Side-chain replacements in a minibinder against a phage gp6-like head-tail connector protein

The starting design is an 81-residue minibinder that lays two helices against its target, a phage gp6-like head-tail connector protein from Pseudomonadota. All structures and binding effects described here are computed, and however reasonable they look, none has been measured.

Target sequence: MADLVSLAEAKDFLRVDGTDDDGTLTVLIAAANEGVTELADAWDGEGDVPERLRLAALMLVADWFENREAVNVGTSVVPMPHGVRWLTQPYRSLAT

Starting design: MSKQERRIAATKELFKKVRKESIEQTEDALKRLKKRAKKQKKSGTYSKKKYLKRRKKILIMHVLLLRMIRRMRKKALKRLQ

The predicted pose of the binder on its target:
Amino acid sequence: MADLVSLAEAKDFLRVDGTDDDGTLTVLIAAANEGVTELADAWDGEGDVPERLRLAALMLVADWFENREAVNVGTSVVPMPHGVRWLTQPYRSLAT
Amino acid sequence: MSKQERRIAATKELFKKVRKESIEQTEDALKRLKKRAKKQKKSGTYSKKKYLKRRKKILIMHVLLLRMIRRMRKKALKRLQ
């Protein structure tokens, strides 16, 4: 499954230079791709990636990157930001 | 074009496209509501109260989404300076 956004795009969005954070960003991009596509379960995955889904992925990466110490130090799981749910809503199926 | 200028331009374009998509989705939702109301008028099941309530909900969600997009844009551009 191709990522919704590339490492280069994430680095541009976050103004990250150099390669020191590439490993961290790659993990966060994969996690964001998984989270967004899980929420957008009615999106068929064909054609151009909707810009709202790309922004949702970038917002997740940015949120986790800025708060990565709180997320990764054995603390409570940080829930998905509400803005992401609003951006993905048009691509969600009617559950139940 | 400098790297910083390219990053700013790319971010502005992304938010412009997201805003455009959000407006189009709101317009489509309003069109579908109007079509449903037209069918309900023909079948005698139309309620003006329900129509206005649904229309108001669509417009409120639209305004809230645009405010959220504007906030996210401001934060993203501040990061780029």

Helix 1 runs from salt bridges with target D12 and D17, past target F13 and L55, to a polar patch around target E51, R52 and Y91. Helix 2 returns across target W86 and M59 toward target R15 and E66. Each round modifies the baseline, the best design so far. Residues belong to the binder unless labelled as target.

1. K17→R changes a helix 1 residue resting against target E51, and L65→G removes a helix 2 side chain lying on target W86. The pair is predicted to improve binding greatly and becomes the baseline. R17 stays against target E51, while I69 and M72 now reach target W86. Removing the leucine may let helix 2 settle around that ring, although the two effects are not separated.

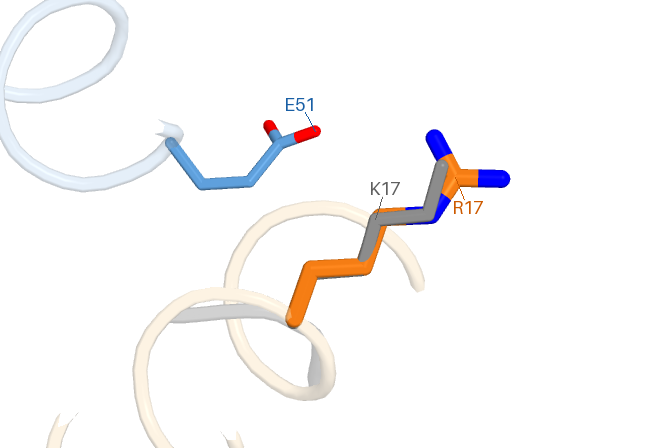
K17→R beside target E51, with the old side chain in gray, the new one in orange and the target in blue. Dashes in these pictures mark polar contacts in a single prediction; only those that persist from model to model count as bonds in the text.

2. G65→K adds a long, charged side chain where glycine grazes target W86. M72→N replaces a methionine touching target M59, G83, W86 and L87. The variant scores far below the baseline. No reliable binding arrangement emerges, plausibly because both replacements bring polar groups to a largely nonpolar surface.

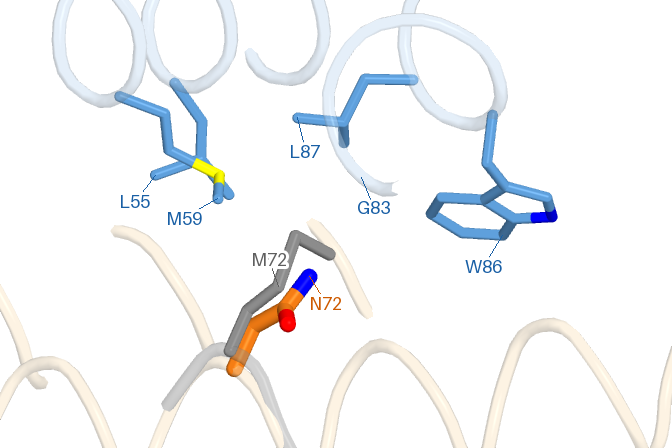
M72→N, overlaid on the baseline pose, with target M59, G83, W86 and L87.

3. T11→N alters a helix 1 residue at the edge of target F13, and I69→L reshapes one lying on target W86. Predicted binding is essentially unchanged, and neither is kept. Both new residues retain the old contacts, suggesting some tolerance at these positions.

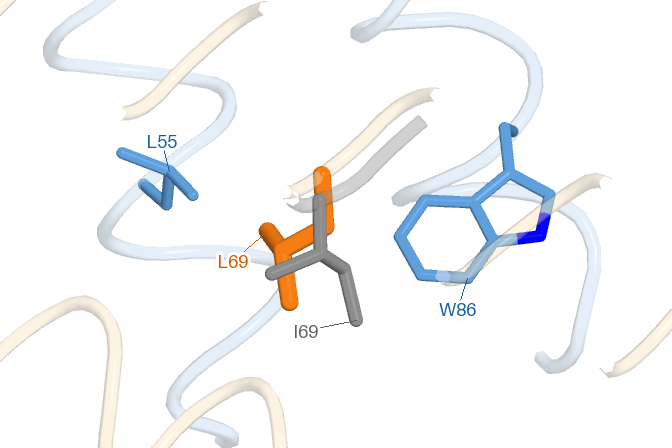
I69→L near target L55 and W86.

4. S22→T adds a methyl group to a helix 1 serine that only brushes target R52 and W86, while I69→L again changes the residue on target W86. This combination scores above the baseline and replaces it. T22 hydrogen-bonds to target R52 and rests on target W86, a pairing suited to threonine's hydroxyl and methyl. Since round 3 was neutral, T22 is the likelier contributor.

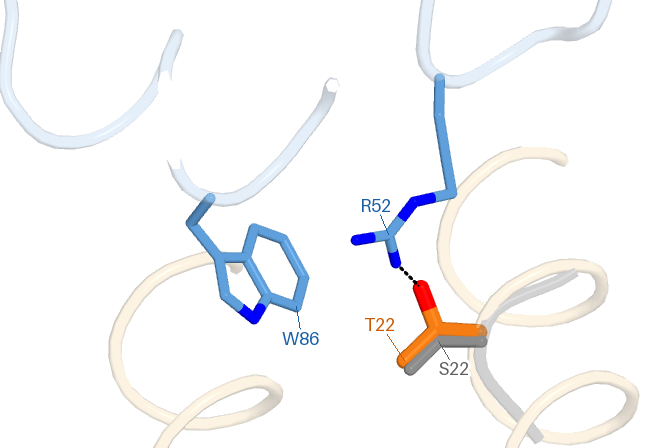
S22→T with target R52 and W86.

5. L14→I changes a helix 1 residue loosely bordering target F13, L55 and L58, and R17→Q removes the charge facing target E51. Together they are predicted to impair binding and are dropped. I14 gains contact with target L55, but E21 leaves target P50 and Q25 loses its hydrogen bond to target Y91. Weaker attraction to target E51 may contribute.

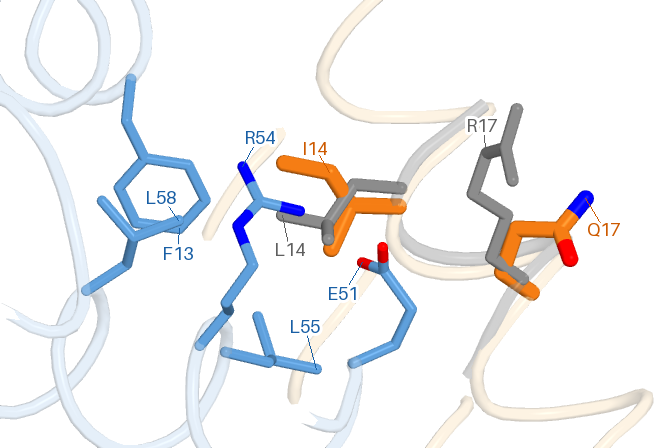
L14→I and R17→Q among target F13, E51, R54, L55 and L58.

6. G65→K, next to target W86, is paired with Q81→R at the C-terminus, where the backbone hydrogen-bonds to target R15. The result falls far below the baseline, and the model cannot place the binder with confidence. Lysine at 65, shared with round 2, is the main suspect, probably because space there is limited.

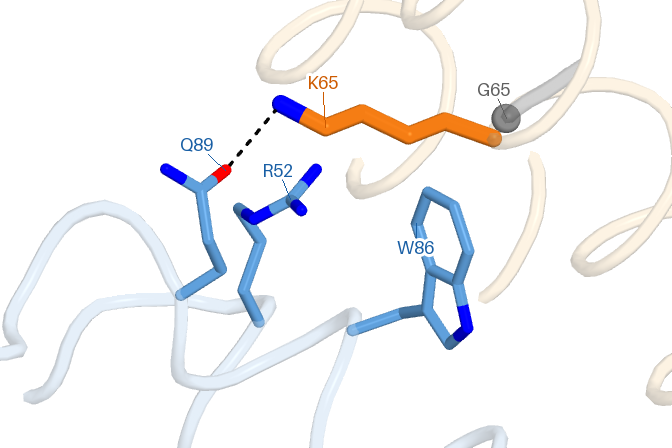
G65→K near target R52, W86 and Q89.

7. Q25→N shortens a helix 1 side chain that touches target P90 and hydrogen-bonds to target R52 and Y91. A37→G affects a residue without steady target contact. The variant scores level with the baseline and is not kept. N25 retains only the contact with target P90, so the glutamine's hydrogen bonds appear dispensable.

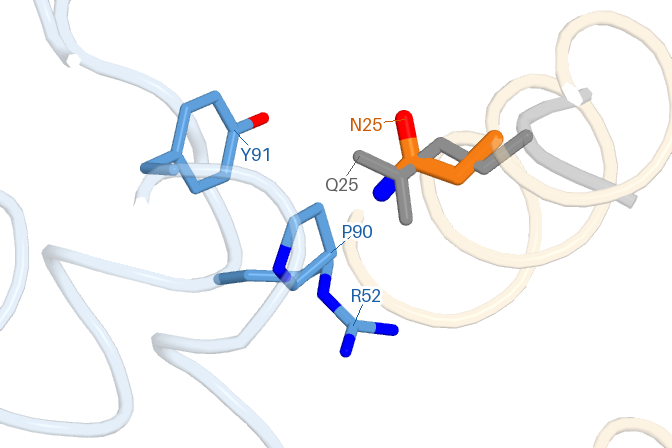
Q25→N with target R52, P90 and Y91.

8. V18→A trims a helix 1 valine nestled among target E51, R52 and L55. M72→L changes the methionine spanning target M59, G83, W86 and L87. These replacements are predicted to impair binding severely and are discarded. A18 hardly reaches its neighbours, and both L72 and T22 miss target W86. Underfilled space is a likely cause.

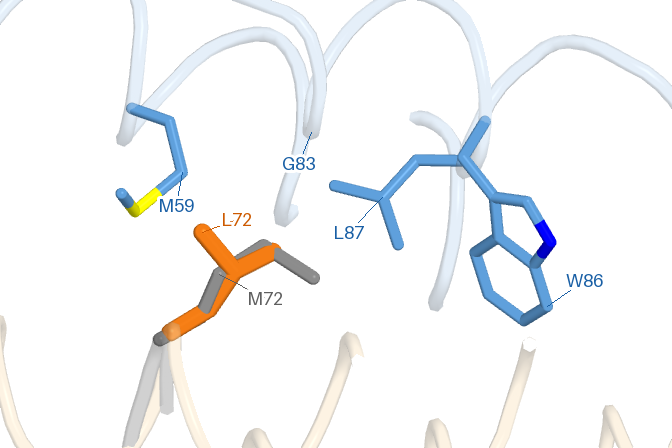
M72→L with target M59, G83, W86 and L87.

9. Q25→N, at target R52, P90 and Y91, now accompanies M61→N, on a helix 2 residue with no persistent target contact. The pair is predicted to improve binding and is carried forward. N25 hydrogen-bonds to target R52, E21 takes over the bond to target Y91, and N61 lightly touches target W86 and Q89. Comparison with round 7 points to N61 or the combination, though its slight contacts explain little.

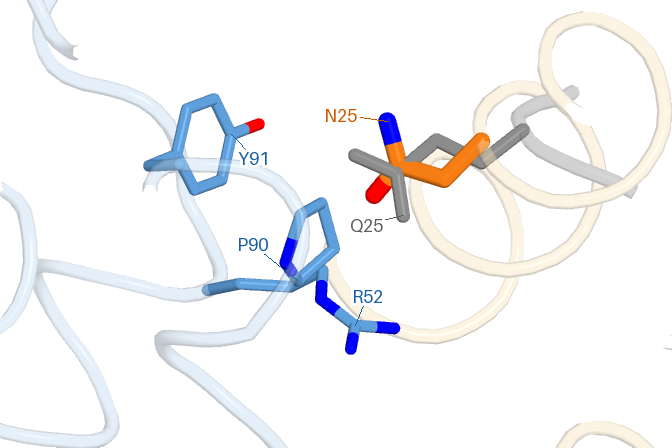
Q25→N beside target R52, P90 and Y91.

10. L14→V shortens the leucine bordering target L55 and L58. R17→W replaces an arginine that, in this baseline, forms a salt bridge with target E51 despite lying near target R54. The variant scores far below the baseline, with no dependable placement on the target. A bulky, uncharged ring probably suits this charged patch poorly, and valine may compound the problem.

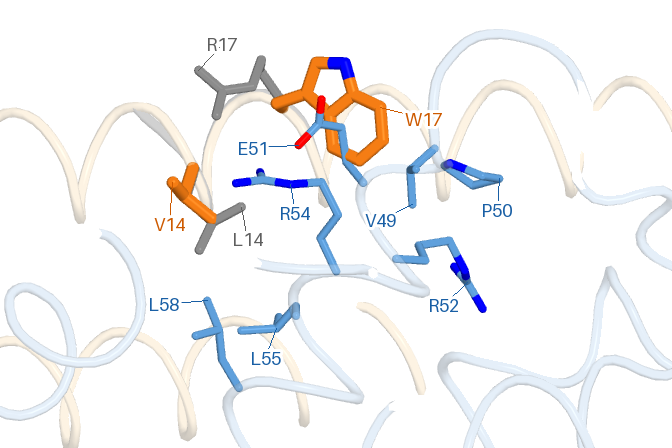
L14→V and R17→W, overlaid on the baseline pose, near target E51, R54, L55 and L58.

11. T22→S and G65→L restore starting residues, where threonine engages target R52 and W86 and glycine skims target W86. The reversal is predicted to impair binding sharply and is dropped. S22 loses both the hydrogen bond and the ring contact, while L65 takes a place on target W86 and L69 leaves it. As in round 1, bulk at 65 seems to interfere with neighbouring contacts.

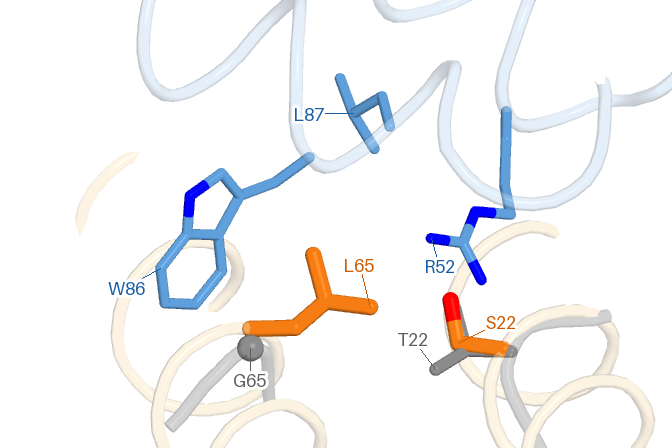
T22→S and G65→L with target R52, W86 and L87.

12. R17→K changes the salt-bridge partner of target E51. R79→E reverses the charge of a helix 2 residue that pairs with target E66, lies against target F13 and L14, and hydrogen-bonds to the target F13 backbone. The variant scores below the baseline and is set aside. Both salt bridges disappear, and E79 merely grazes target R15, perhaps repelled by target E66.

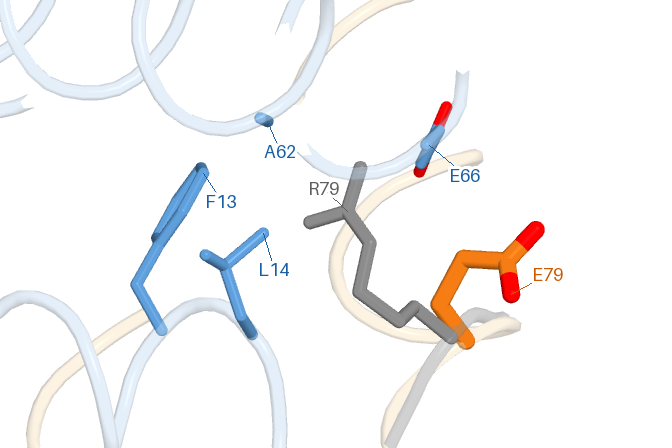
R79→E with target F13, L14, A62 and E66.

13. R7→I replaces a helix 1 arginine bridging target D12 and D17 and bonding to the target V16 backbone. E21→H replaces a glutamate hydrogen-bonded to target Y91 and the backbone of target E51 and R52. The pair lands far below the baseline. I7 touches only target D12, and H21 retains none of the hydrogen bonds. Losing polar anchors at two separate sites probably explains the drop.

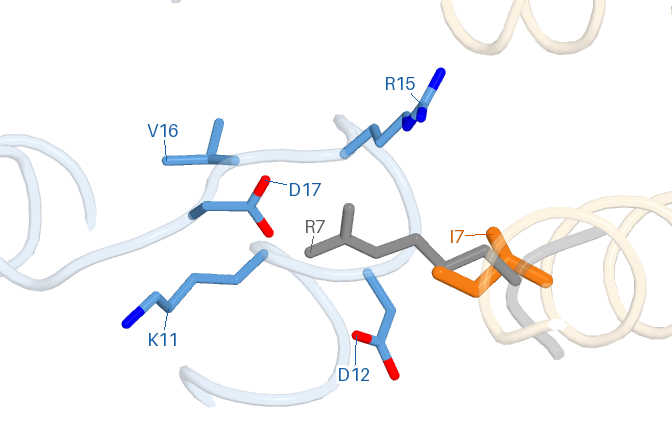
R7→I with target D12, R15, V16 and D17.

14. R17→K, facing target E51, is combined with V18→P, amid target E51, R52 and L55. Binding is predicted to be greatly impaired, so the baseline stands. P18 keeps the valine's neighbours, but the salt bridge at 17 is gone and E21 loses hold of target P50 and E51. Proline lacks a backbone amide hydrogen and may distort the helix.

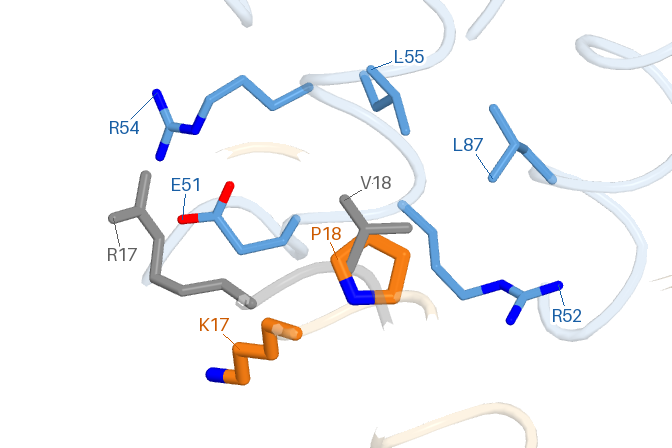
V18→P and R17→K near target E51, R52, R54 and L55.

15. L14→Y enlarges the residue loosely adjoining target F13, R54 and L58, while N25→S shortens the one touching target R52 and P90. The variant scores far below the baseline and is discarded. Y14 contacts all three neighbours more fully, but S25 disengages and E21 loses target P50 and Y91. The added ring contacts apparently do not offset a loosened polar patch.

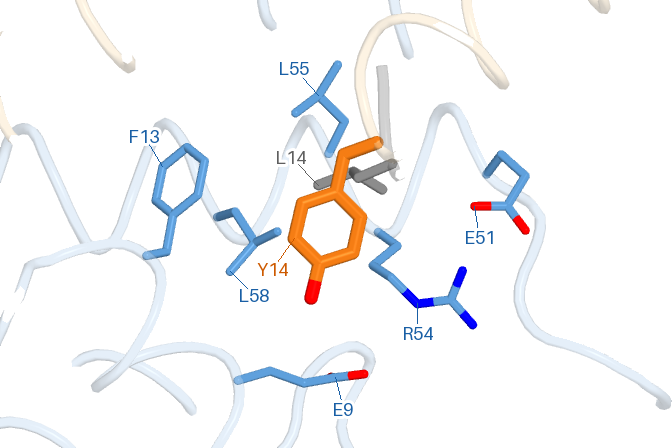
L14→Y among target F13, R54, L55 and L58.

16. R7→W replaces the arginine linking target D12 and D17, and F15→I removes a helix 1 ring resting on target L55. This pair is predicted to impair binding heavily and is not retained. The binder's position becomes uncertain. Tryptophan, like isoleucine in round 13, cannot form the salt bridges, though I15 may share responsibility.

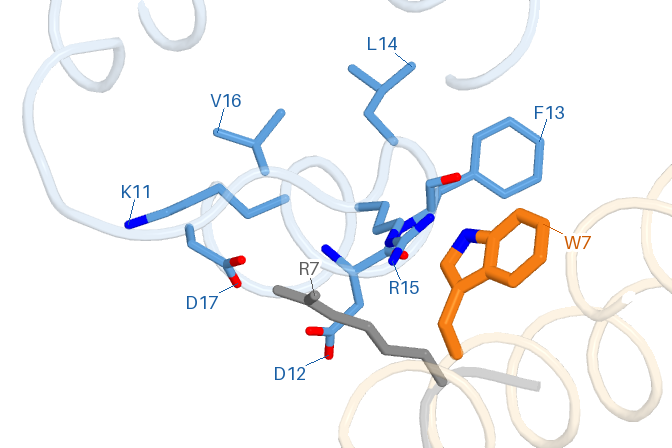
R7→W, overlaid on the baseline pose, near target D12, R15, V16 and D17.

17. F15→W enlarges the ring on target L55, and V18→A shrinks the residue among target E51, R52 and L55. The result scores far below the baseline and is dropped. W15 extends to target F13 and M59, but A18 makes only faint contact and R79 no longer rests on target F13. The echo of round 8 implicates the alanine without clearing the tryptophan.

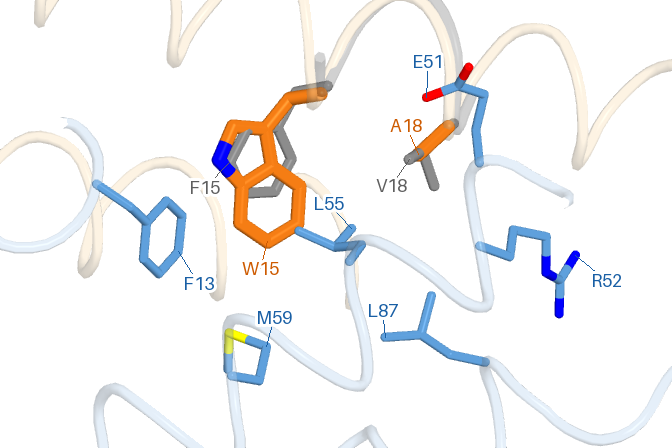
V18→A and F15→W with target F13, E51, R52, L55 and M59.

The best design is that of round 9, carrying K17→R, S22→T, Q25→N, M61→N, L65→G and I69→L. It scores far above the start, and its interface is predicted with confidence.

Final design: MSKQERRIAATKELFKRVRKETIENTEDALKRLKKRAKKQKKSGTYSKKKYLKRRKKILINHVLGLRMLRRMRKKALKRLQ

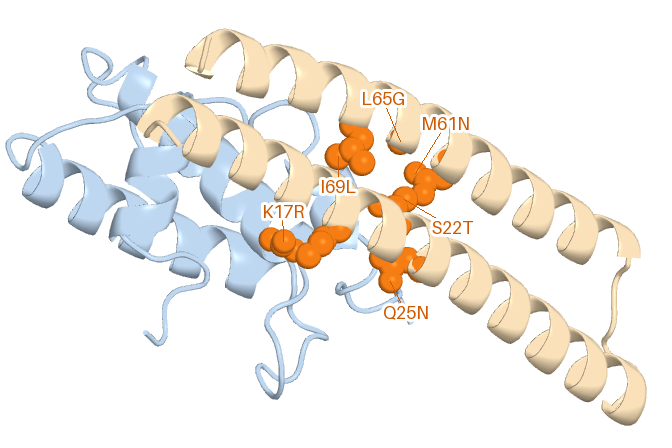
The final complex, with the target in pale blue, the binder in pale orange and side chains differing from the start as orange spheres.

Because replacements came in pairs, preferences at single positions remain inferences. The predictions favor arginines facing the target's acidic residues: R7 at target D12 and D17, R17 at target E51, and R79 at target E66. Around target R52 and Y91 they favor the hydrogen bonding of E21 and T22, with an amide at 25 and asparagine at 61 on the rim. Nonpolar side chains fill the middle, with F15 and V18 on target L55, M68 and L69 on target W86, and M72 on target M59 and G83. Position 65 does best as glycine, apparently leaving room for target W86. The predictions disfavor lysine or leucine at 65, alanine or proline at 18, serine at 25, and loss of the charged anchors, while larger rings at 14 or 15 add contacts without rescuing the designs that carry them.